Interviewer: At this site, one phenylalanine of the target touches both a proline and an arginine of the binder. The target is an RNA polymerase sigma subunit from Myxococcota, possibly a single domain: MFREQGPYAHRILRRLGVHPSDVDDAFQEVFVVIHRRLGELRRRDSLRAWVYGICIRVAARHRQIRNSSREVAAEEAAEPVDPTTPVESLSEKQAREVLHTILDQLDEDKRAVFVLFELEQLEMHEVAQSLEVPVPTAYSRLRAARAEVDEAVRRYRARKEFK

The starting design is a 72-residue minibinder: MSFADLSPDEQREVLRRSPEGEEAFQALIRLRDEAETDEEEFEAFAAFLELLDEARERAEREMRRRRRRRRR

A model of the two together, with the target as the first chain:
Amino acid sequence: MFREQGPYAHRILRRLGVHPSDVDDAFQEVFVVIHRRLGELRRRDSLRAWVYGICIRVAARHRQIRNSSREVAAEEAAEPVDPTTPVESLSEKQAREVLHTILDQLDEDKRAVFVLFELEQLEMHEVAQSLEVPVPTAYSRLRAARAEVDEAVRRYRARKEFK
Amino acid sequence: MSFADLSPDEQREVLRRSPEGEEAFQALIRLRDEAETDEEEFEAFAAFLELLDEARERAEREMRRRRRRRRR
């Protein structure tokens, strides 16, 4: 009997940078990878850290695929947006997703540490396991991520108060 | 030693014992479980960061005071 982890998995993938349109496919891929690789889980490994490691790798793949598609579209951008659609401008969508926009300013390594340690409350050794890096490396990334997030929040607040 | 000398896990444990740290944890719960709009999500996130910073500052002051007393 499995507990339903769907809402948490979708949240984690989104916070790791998976586009909303891709999150359902990414979640299904995570599930497939878990079943395929379950035999690789060692007794001493944290199950949570192992699952999050899979989420990180799946999220990176989906981001890479989407970024490649956007680069091609940008080079061929003849009609990327219908200018007669006034309700959902790109600016307004970005404002509605402020948390994810802030997290998107971090590179993948810093985002992963910040999401897992600060938001998901993993222990640092679990974060290091998920990322497959030494604990000091994860700690260094966390410090940098905190600084970048603090700055991004300050910029957002300044714009909101100005407007 | 100083607060900065603690591991990240030790720092989190110290912070969670303070009033600001407990309030930061409640903001984190709102962020994960209760926020329904982007604005609510950001408010909870910003509150979490601000309260966490306040908790760090308190911990740094308190641990600095312990070092001075030990040297006497």

How should I read the comparisons?

Designer: Every structure and binding outcome here is predicted, not measured. Each candidate is compared with the parent, the best design so far. Edited residues are the binder's, and the partners they touch, like that phenylalanine, Phe117, are the target's.

Interviewer: What comes of Leu28 to Gly, Glu41 to Lys and Glu50 to Arg?

Designer: A far poorer predicted binder, with no reliable placement. In the parent, Leu28 on helix 2 rests against Leu119 and Gln121, while Glu41 and Glu50 on helix 3 pair with Arg15 and Arg157. Lost packing and charge repulsion could both contribute.

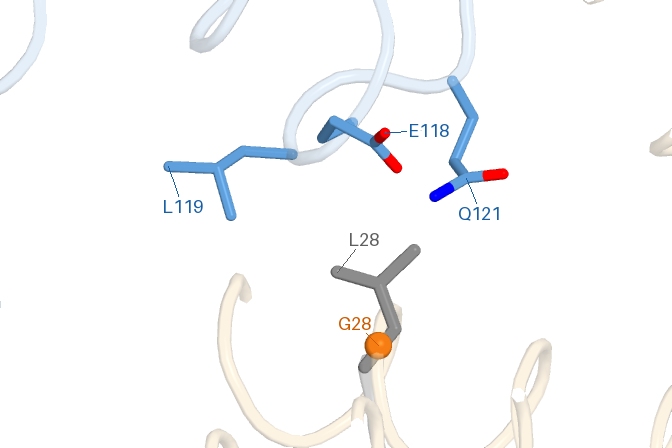
Leu28 to Gly near target Leu119 and Gln121, with the old side chain gray, the new residue orange and the target blue. The close-ups each come from a single predicted structure, whose polar contacts are dashed; the text goes by what most predictions agree on, which may be fewer bonds.

Interviewer: And Arg12 to Ser alone?

Designer: It is predicted to be strongly deleterious, leaving the pose uncertain. From helix 1, Arg12 hydrogen-bonds to the backbone of Phe117, Gln121 and Leu122. Serine is presumably too short to span them.

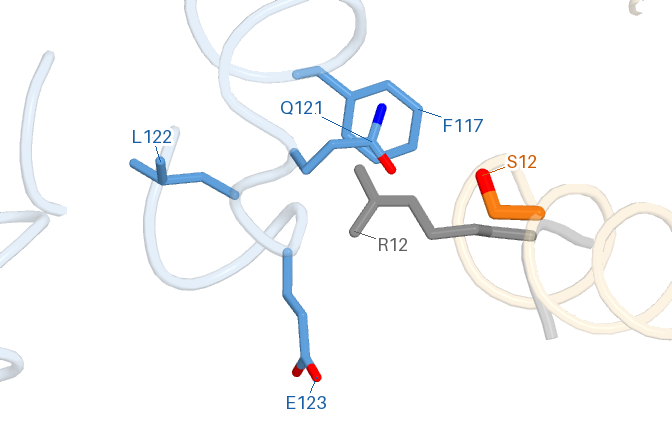
Arg12 to Ser beside target Phe117, Gln121 and Leu122.

Interviewer: Arg12 to His, with Arg32 to Val?

Designer: That candidate is much less likely to bind, by the model, and has no dependable pose. Valine removes a positive charge on helix 2 near target Arg11, but histidine probably cannot reproduce Arg12's backbone bonds.

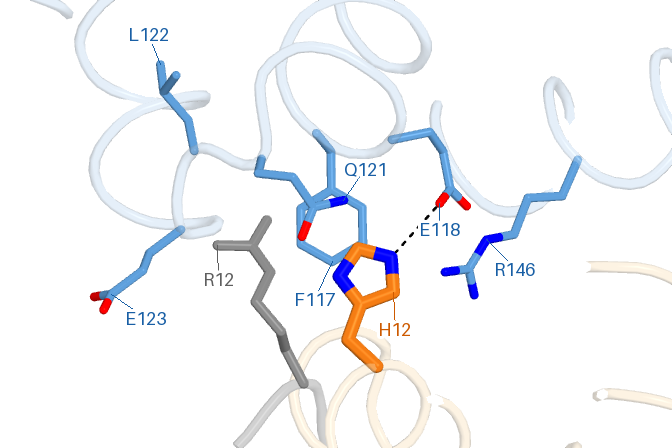
Arg12 to His near target Phe117, Gln121 and Leu122.

Interviewer: How about Pro8 to Ser, Asp9 to Ile and Glu41 to Asn?

Designer: They are expected to reduce affinity sharply, and no clear complex emerges. On helix 1, the parent's Pro8 nestles among Phe117, Met124, Tyr139 and Leu142, and Asp9 bonds to Met124's backbone. Glu41's salt bridge goes too, so the blame cannot be divided.

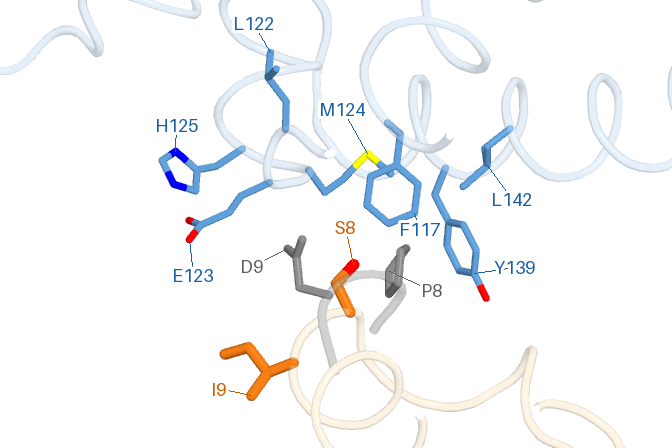
Pro8 to Ser and Asp9 to Ile, overlaid on the parent's pose near target Phe117, Met124 and Tyr139.

Interviewer: What about Arg32 to Gln?

Designer: It gives a far better predicted binder, and the new parent. Arginine sat near the like charge of Arg11. Glutamine lies against Arg11 and Leu119 and hydrogen-bonds to Arg15, Glu120 and Leu119's backbone. A neutral amide that both donates and accepts seems to suit this mixed patch, although binder Glu43 loses its bridge to Lys160.

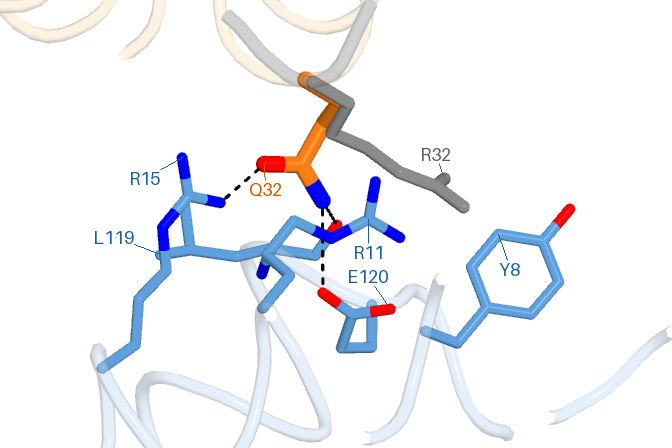
Arg32 to Gln among target Arg11, Arg15, Leu119 and Glu120.

Interviewer: Asp38 to Met and Phe42 to Tyr, both on helix 3?

Designer: The pair is predicted to be deleterious. Methionine gives up Asp38's bond to the Glu97 backbone. Tyrosine keeps Val98 and Tyr156 and adds Ala95, but loses Ile102, Val153 and Arg157. Its hydroxyl may sit badly in this greasy groove, though either edit could be responsible.

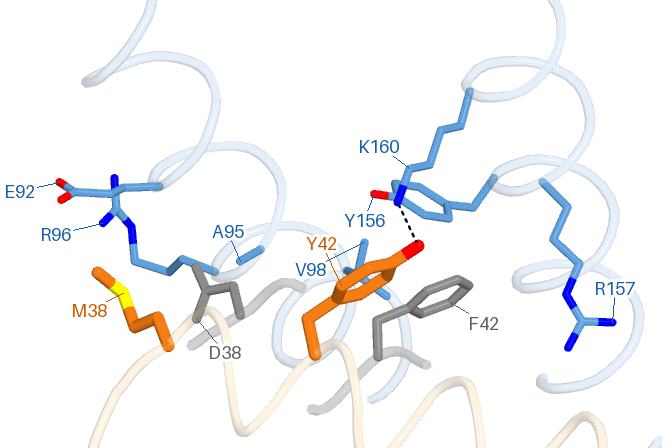
Phe42 to Tyr and Asp38 to Met near target Arg96, Val98 and Tyr156.

Interviewer: Phe25 to Tyr with Glu39 to Arg?

Designer: This candidate is more likely to bind, by the model, and both edits carry forward. On helix 2, Phe25 had no consistent partner, whereas tyrosine reaches Gln121. On helix 3, Arg39 only grazes Glu92 and Ala95, and Glu39's bridge to Lys160 is gone. These contacts don't clearly explain the gain.

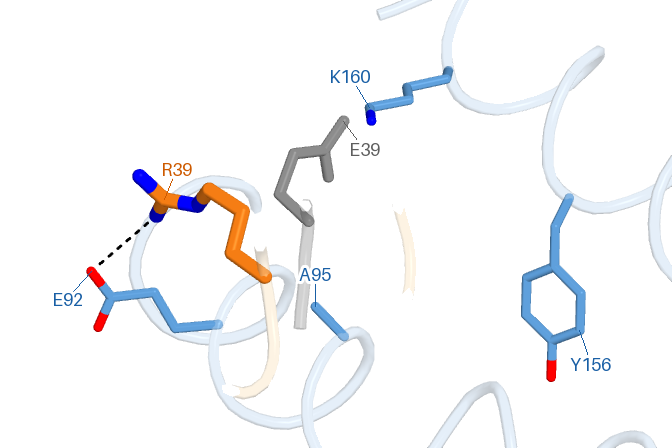
Glu39 to Arg near target Glu92, Ala95 and Lys160.

Interviewer: Phe45 to Leu and Ala47 to Pro?

Designer: Expected affinity falls steeply, with no trustworthy pose. Phe45 fits against Leu99, Phe114, Leu119 and Val149, while Ala47 just brushes Arg157. Leucine may underfill the pocket, and proline may disrupt helix 3.

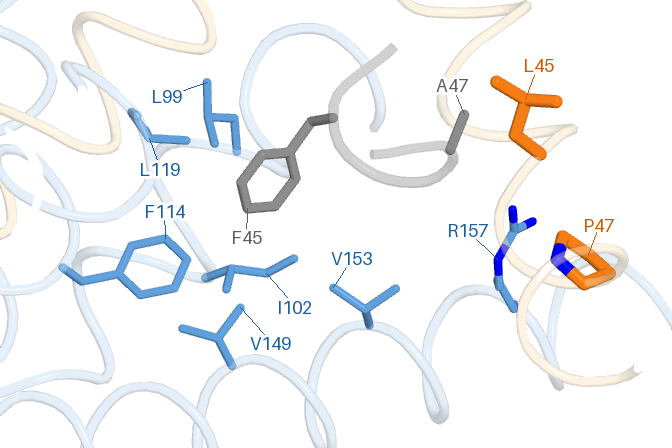
Phe45 to Leu and Ala47 to Pro on the parent's pose, near target Leu99, Phe114 and Arg157.

Interviewer: Pro8 to Arg, Gln32 to Leu and Arg39 back to Glu?

Designer: The result is a much poorer predicted binder that the model cannot place. Arginine would bring charge into Pro8's nonpolar niche, and leucine cannot make Gln32's side-chain hydrogen bonds. Either could matter more than Arg39's faint contacts.

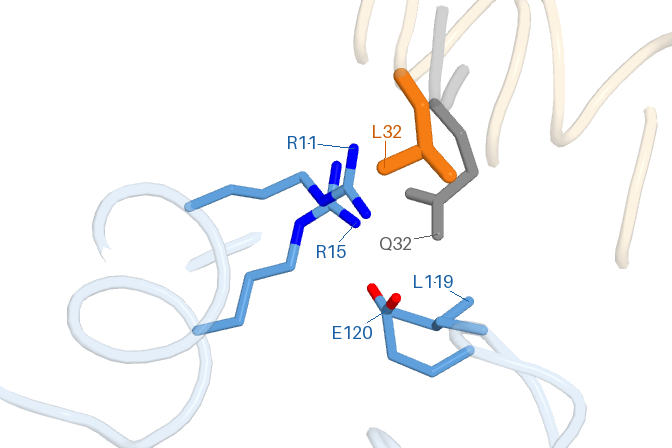
Gln32 to Leu, superimposed on the parent's pose by target Arg11, Arg15 and Glu120.

Interviewer: Pro8 to Ile, Arg12 to Leu and Ala47 to Asp?

Designer: These are predicted to be highly deleterious, and the pose is unresolved. Isoleucine keeps position 8 nonpolar, but leucine has no donors to replace Arg12's. That loss might suffice, whatever the peripheral Asp47 does.

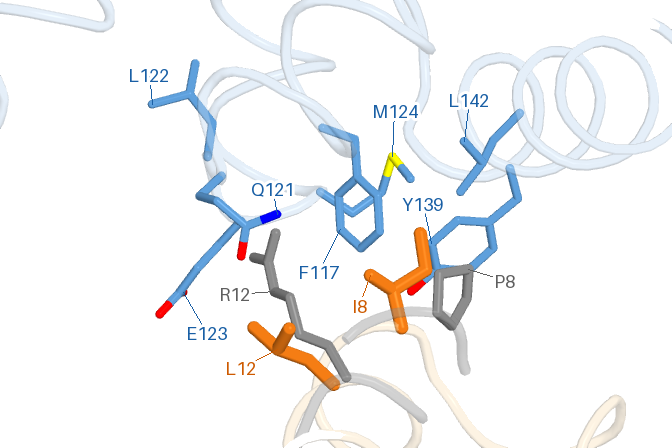
Pro8 to Ile and Arg12 to Leu on the parent's pose, near target Phe117, Gln121 and Met124.

Interviewer: Arg12 to Lys, Arg39 to Lys and Phe48 to Glu?

Designer: Binding becomes far less likely, by the model, with no settled arrangement. Lysine keeps the charge but lacks the broad, flat donor group Arg12 offers the target's backbone. Glutamate also replaces a helix 3 ring lying against Leu119, so the cause is ambiguous.

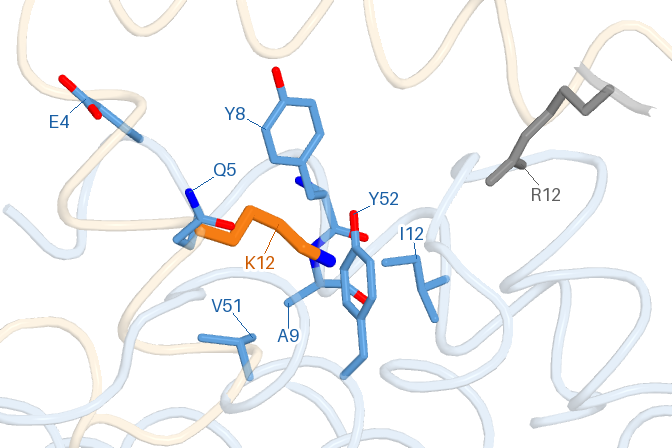
Arg12 to Lys, overlaid on the parent's pose, with target Glu4, Tyr8 and Tyr52 among the residues drawn.

Interviewer: What does Ala46 to Met do?

Designer: It is predicted to be neutral, so the parent stays. Alanine, on helix 3, skims Val153 and Arg157; methionine settles against Ile102, Val153 and Tyr156. Meanwhile binder Phe45 gains Ile102 but loses Phe114, so the extra bulk may mostly redistribute the packing.

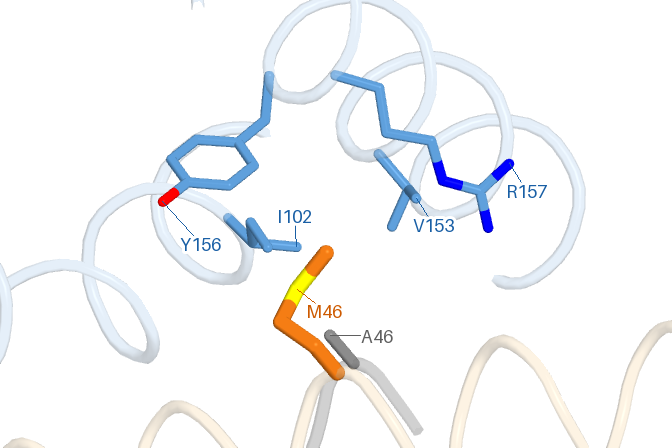
Ala46 to Met beside target Ile102, Val153 and Tyr156.

Interviewer: Leu31 to Phe, Leu49 to Ile and Asp53 to Ile?

Designer: They are expected to enhance affinity, and all enter the parent. On helix 2, Phe31 turns light touches into packing against Arg15, Leu99 and Leu119. On helix 3, Ile49 sits more snugly against Phe114, Val149 and Val153. Ile53 replaces a like charge near Asp150 and leans on that residue and Arg154. This candidate alone cannot apportion the credit.

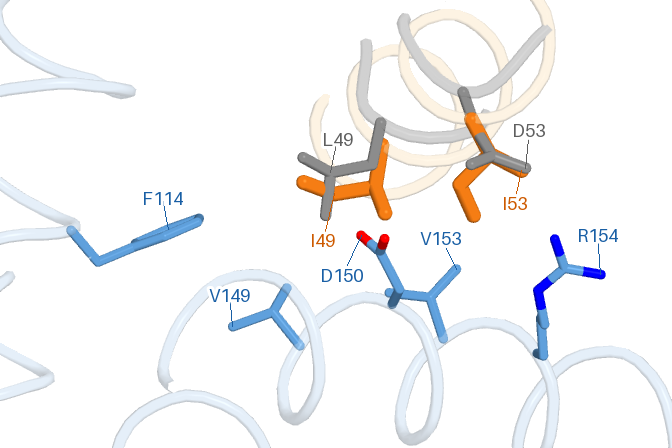
Leu49 to Ile and Asp53 to Ile near target Phe114, Asp150 and Arg154.

Interviewer: Ala47 to Val and Ile49 to Val?

Designer: Predicted binding is about unchanged, and neither is kept. Position 47 loses its slight touch on Arg157. Val49 retains Val149 and Val153 but lets go of Phe114 and Asp150, suggesting some latitude in size.

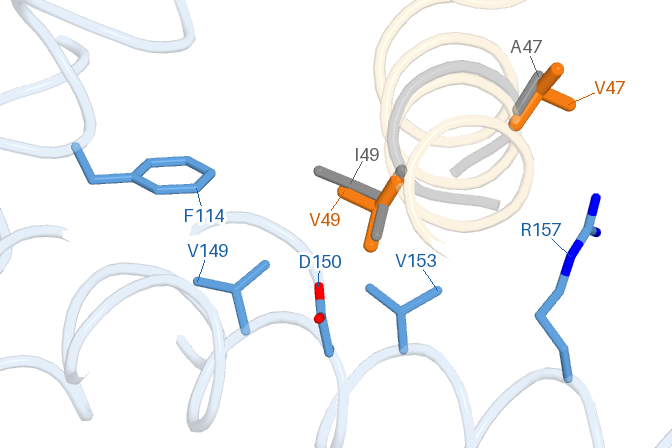
Ile49 to Val and Ala47 to Val near target Val149, Val153 and Arg157.

Interviewer: Asp9 to Lys, Thr37 to Trp and Phe45 to Met?

Designer: That is a far poorer predicted binder, lacking a credible pose. Thr37, in a loop, hardly meets Glu92. Likelier causes are losing Asp9's bond to the Met124 backbone or trading Phe45's rigid ring for a flexible chain.

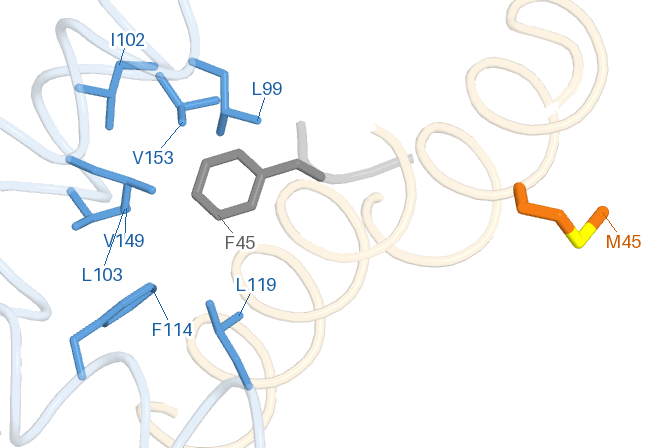
Phe45 to Met on the parent's pose, among target Leu99, Ile102, Phe114 and Val149.

Interviewer: Glu41 to His by itself?

Designer: It is expected to reduce affinity greatly. Histidine still hydrogen-bonds to Arg15, but the salt bridge and Leu99 contact vanish, as does binder Glu43's bridge to Arg157. Negative charge appears important here, consistent with the candidates carrying lysine and asparagine.

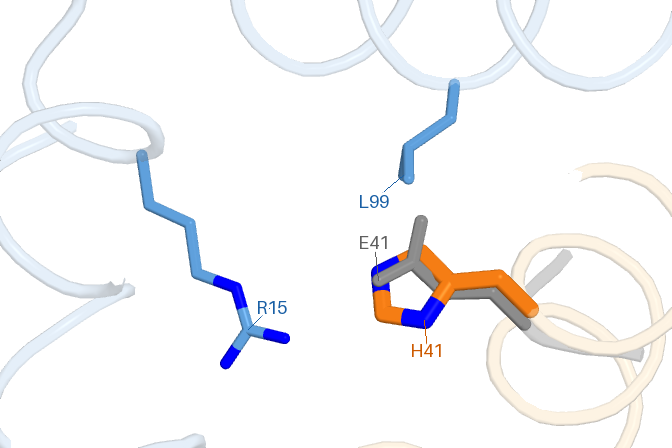
Glu41 to His beside target Arg15 and Leu99.

Interviewer: And Phe31 back to Leu?

Designer: The reversal is predicted to be deleterious. Leucine keeps Arg15 but no longer packs against Leu99 or Leu119, and binder Asp33 loses its bridge to Arg11. This isolates Phe31 as a contributor, probably because its larger ring spans the patch.

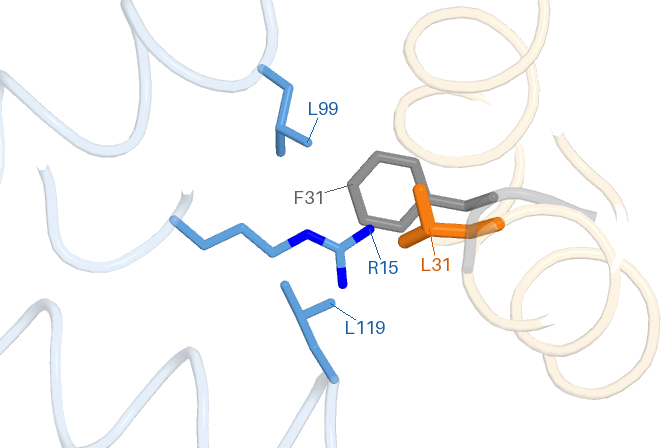
Phe31 to Leu near target Arg15, Leu99 and Leu119.

Interviewer: Pro8 to Thr with Arg56 to Val?

Designer: Together they make binding much less likely, by the model, and leave the placement in doubt. Threonine puts a hydroxyl in proline's niche. Valine, on helix 3, removes a like charge near Arg146 but also the bridge to Asp150. Either edit could explain it.

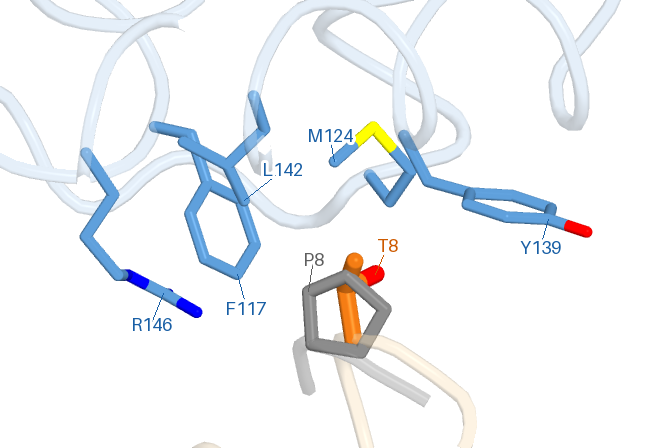
Pro8 to Thr near target Phe117, Met124, Tyr139 and Leu142.

Interviewer: Phe42 to Trp and Ile53 to Ala?

Designer: The combination is predicted to be neutral and is not kept. Tryptophan holds Val98, Ile102 and Tyr156 but loses Ala95 and Leu99; alanine scarcely reaches Asp150. Unless the effects cancel, position 42 accepts a larger ring and Ile53's packing matters little.

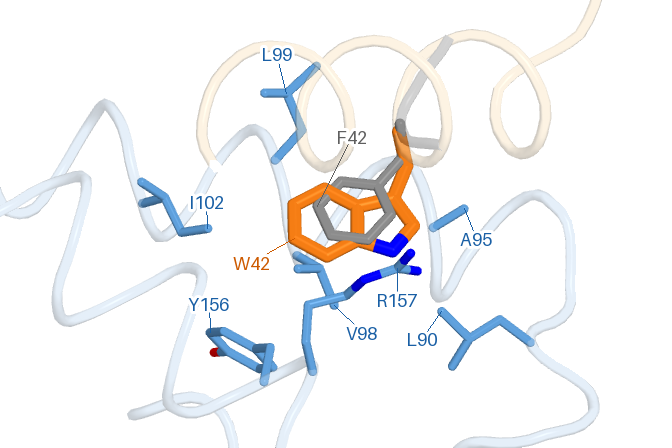
Phe42 to Trp among target Val98, Ile102 and Tyr156.

Interviewer: Which design comes out best?

Designer: The one carrying Tyr25, Phe31, Gln32, Arg39, Ile49 and Ile53. It is a far better predicted binder than the start, with a confidently modelled interface: MSFADLSPDEQREVLRRSPEGEEAYQALIRFQDEAETDREEFEAFAAFIELLIEARERAEREMRRRRRRRRR

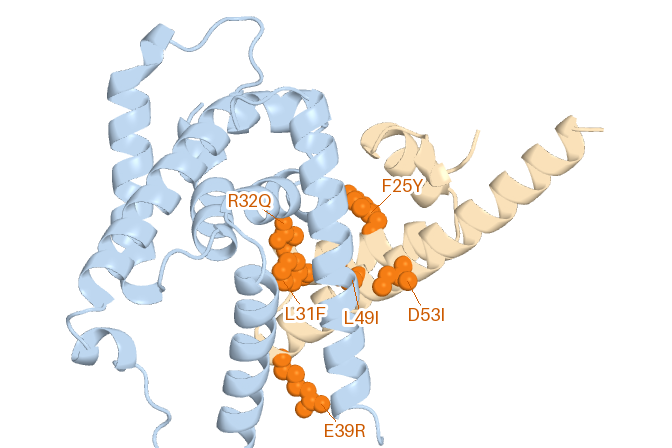
The final complex, with the target pale blue, the binder pale orange and side chains differing from the start as orange spheres.

Interviewer: So what does this target want?

Designer: The predictions favor binder Arg12 against the target's backbone around Phe117 and Gln121, Glu41 paired with Arg15, a neutral amide at 32 beside Arg11 and Glu120, and an aromatic ring at 31 over Leu99 and Leu119. They also support keeping Pro8 and Asp9 by Met124, and Phe42 and Phe45 along the nonpolar groove, though those are edited only in combinations. Positions 46, 49 and 53 seem to accept nonpolar side chains of varied size. The predictions argue against replacing Arg12, removing the negative charge at 41, putting arginine at 32 or shrinking Phe31 to leucine.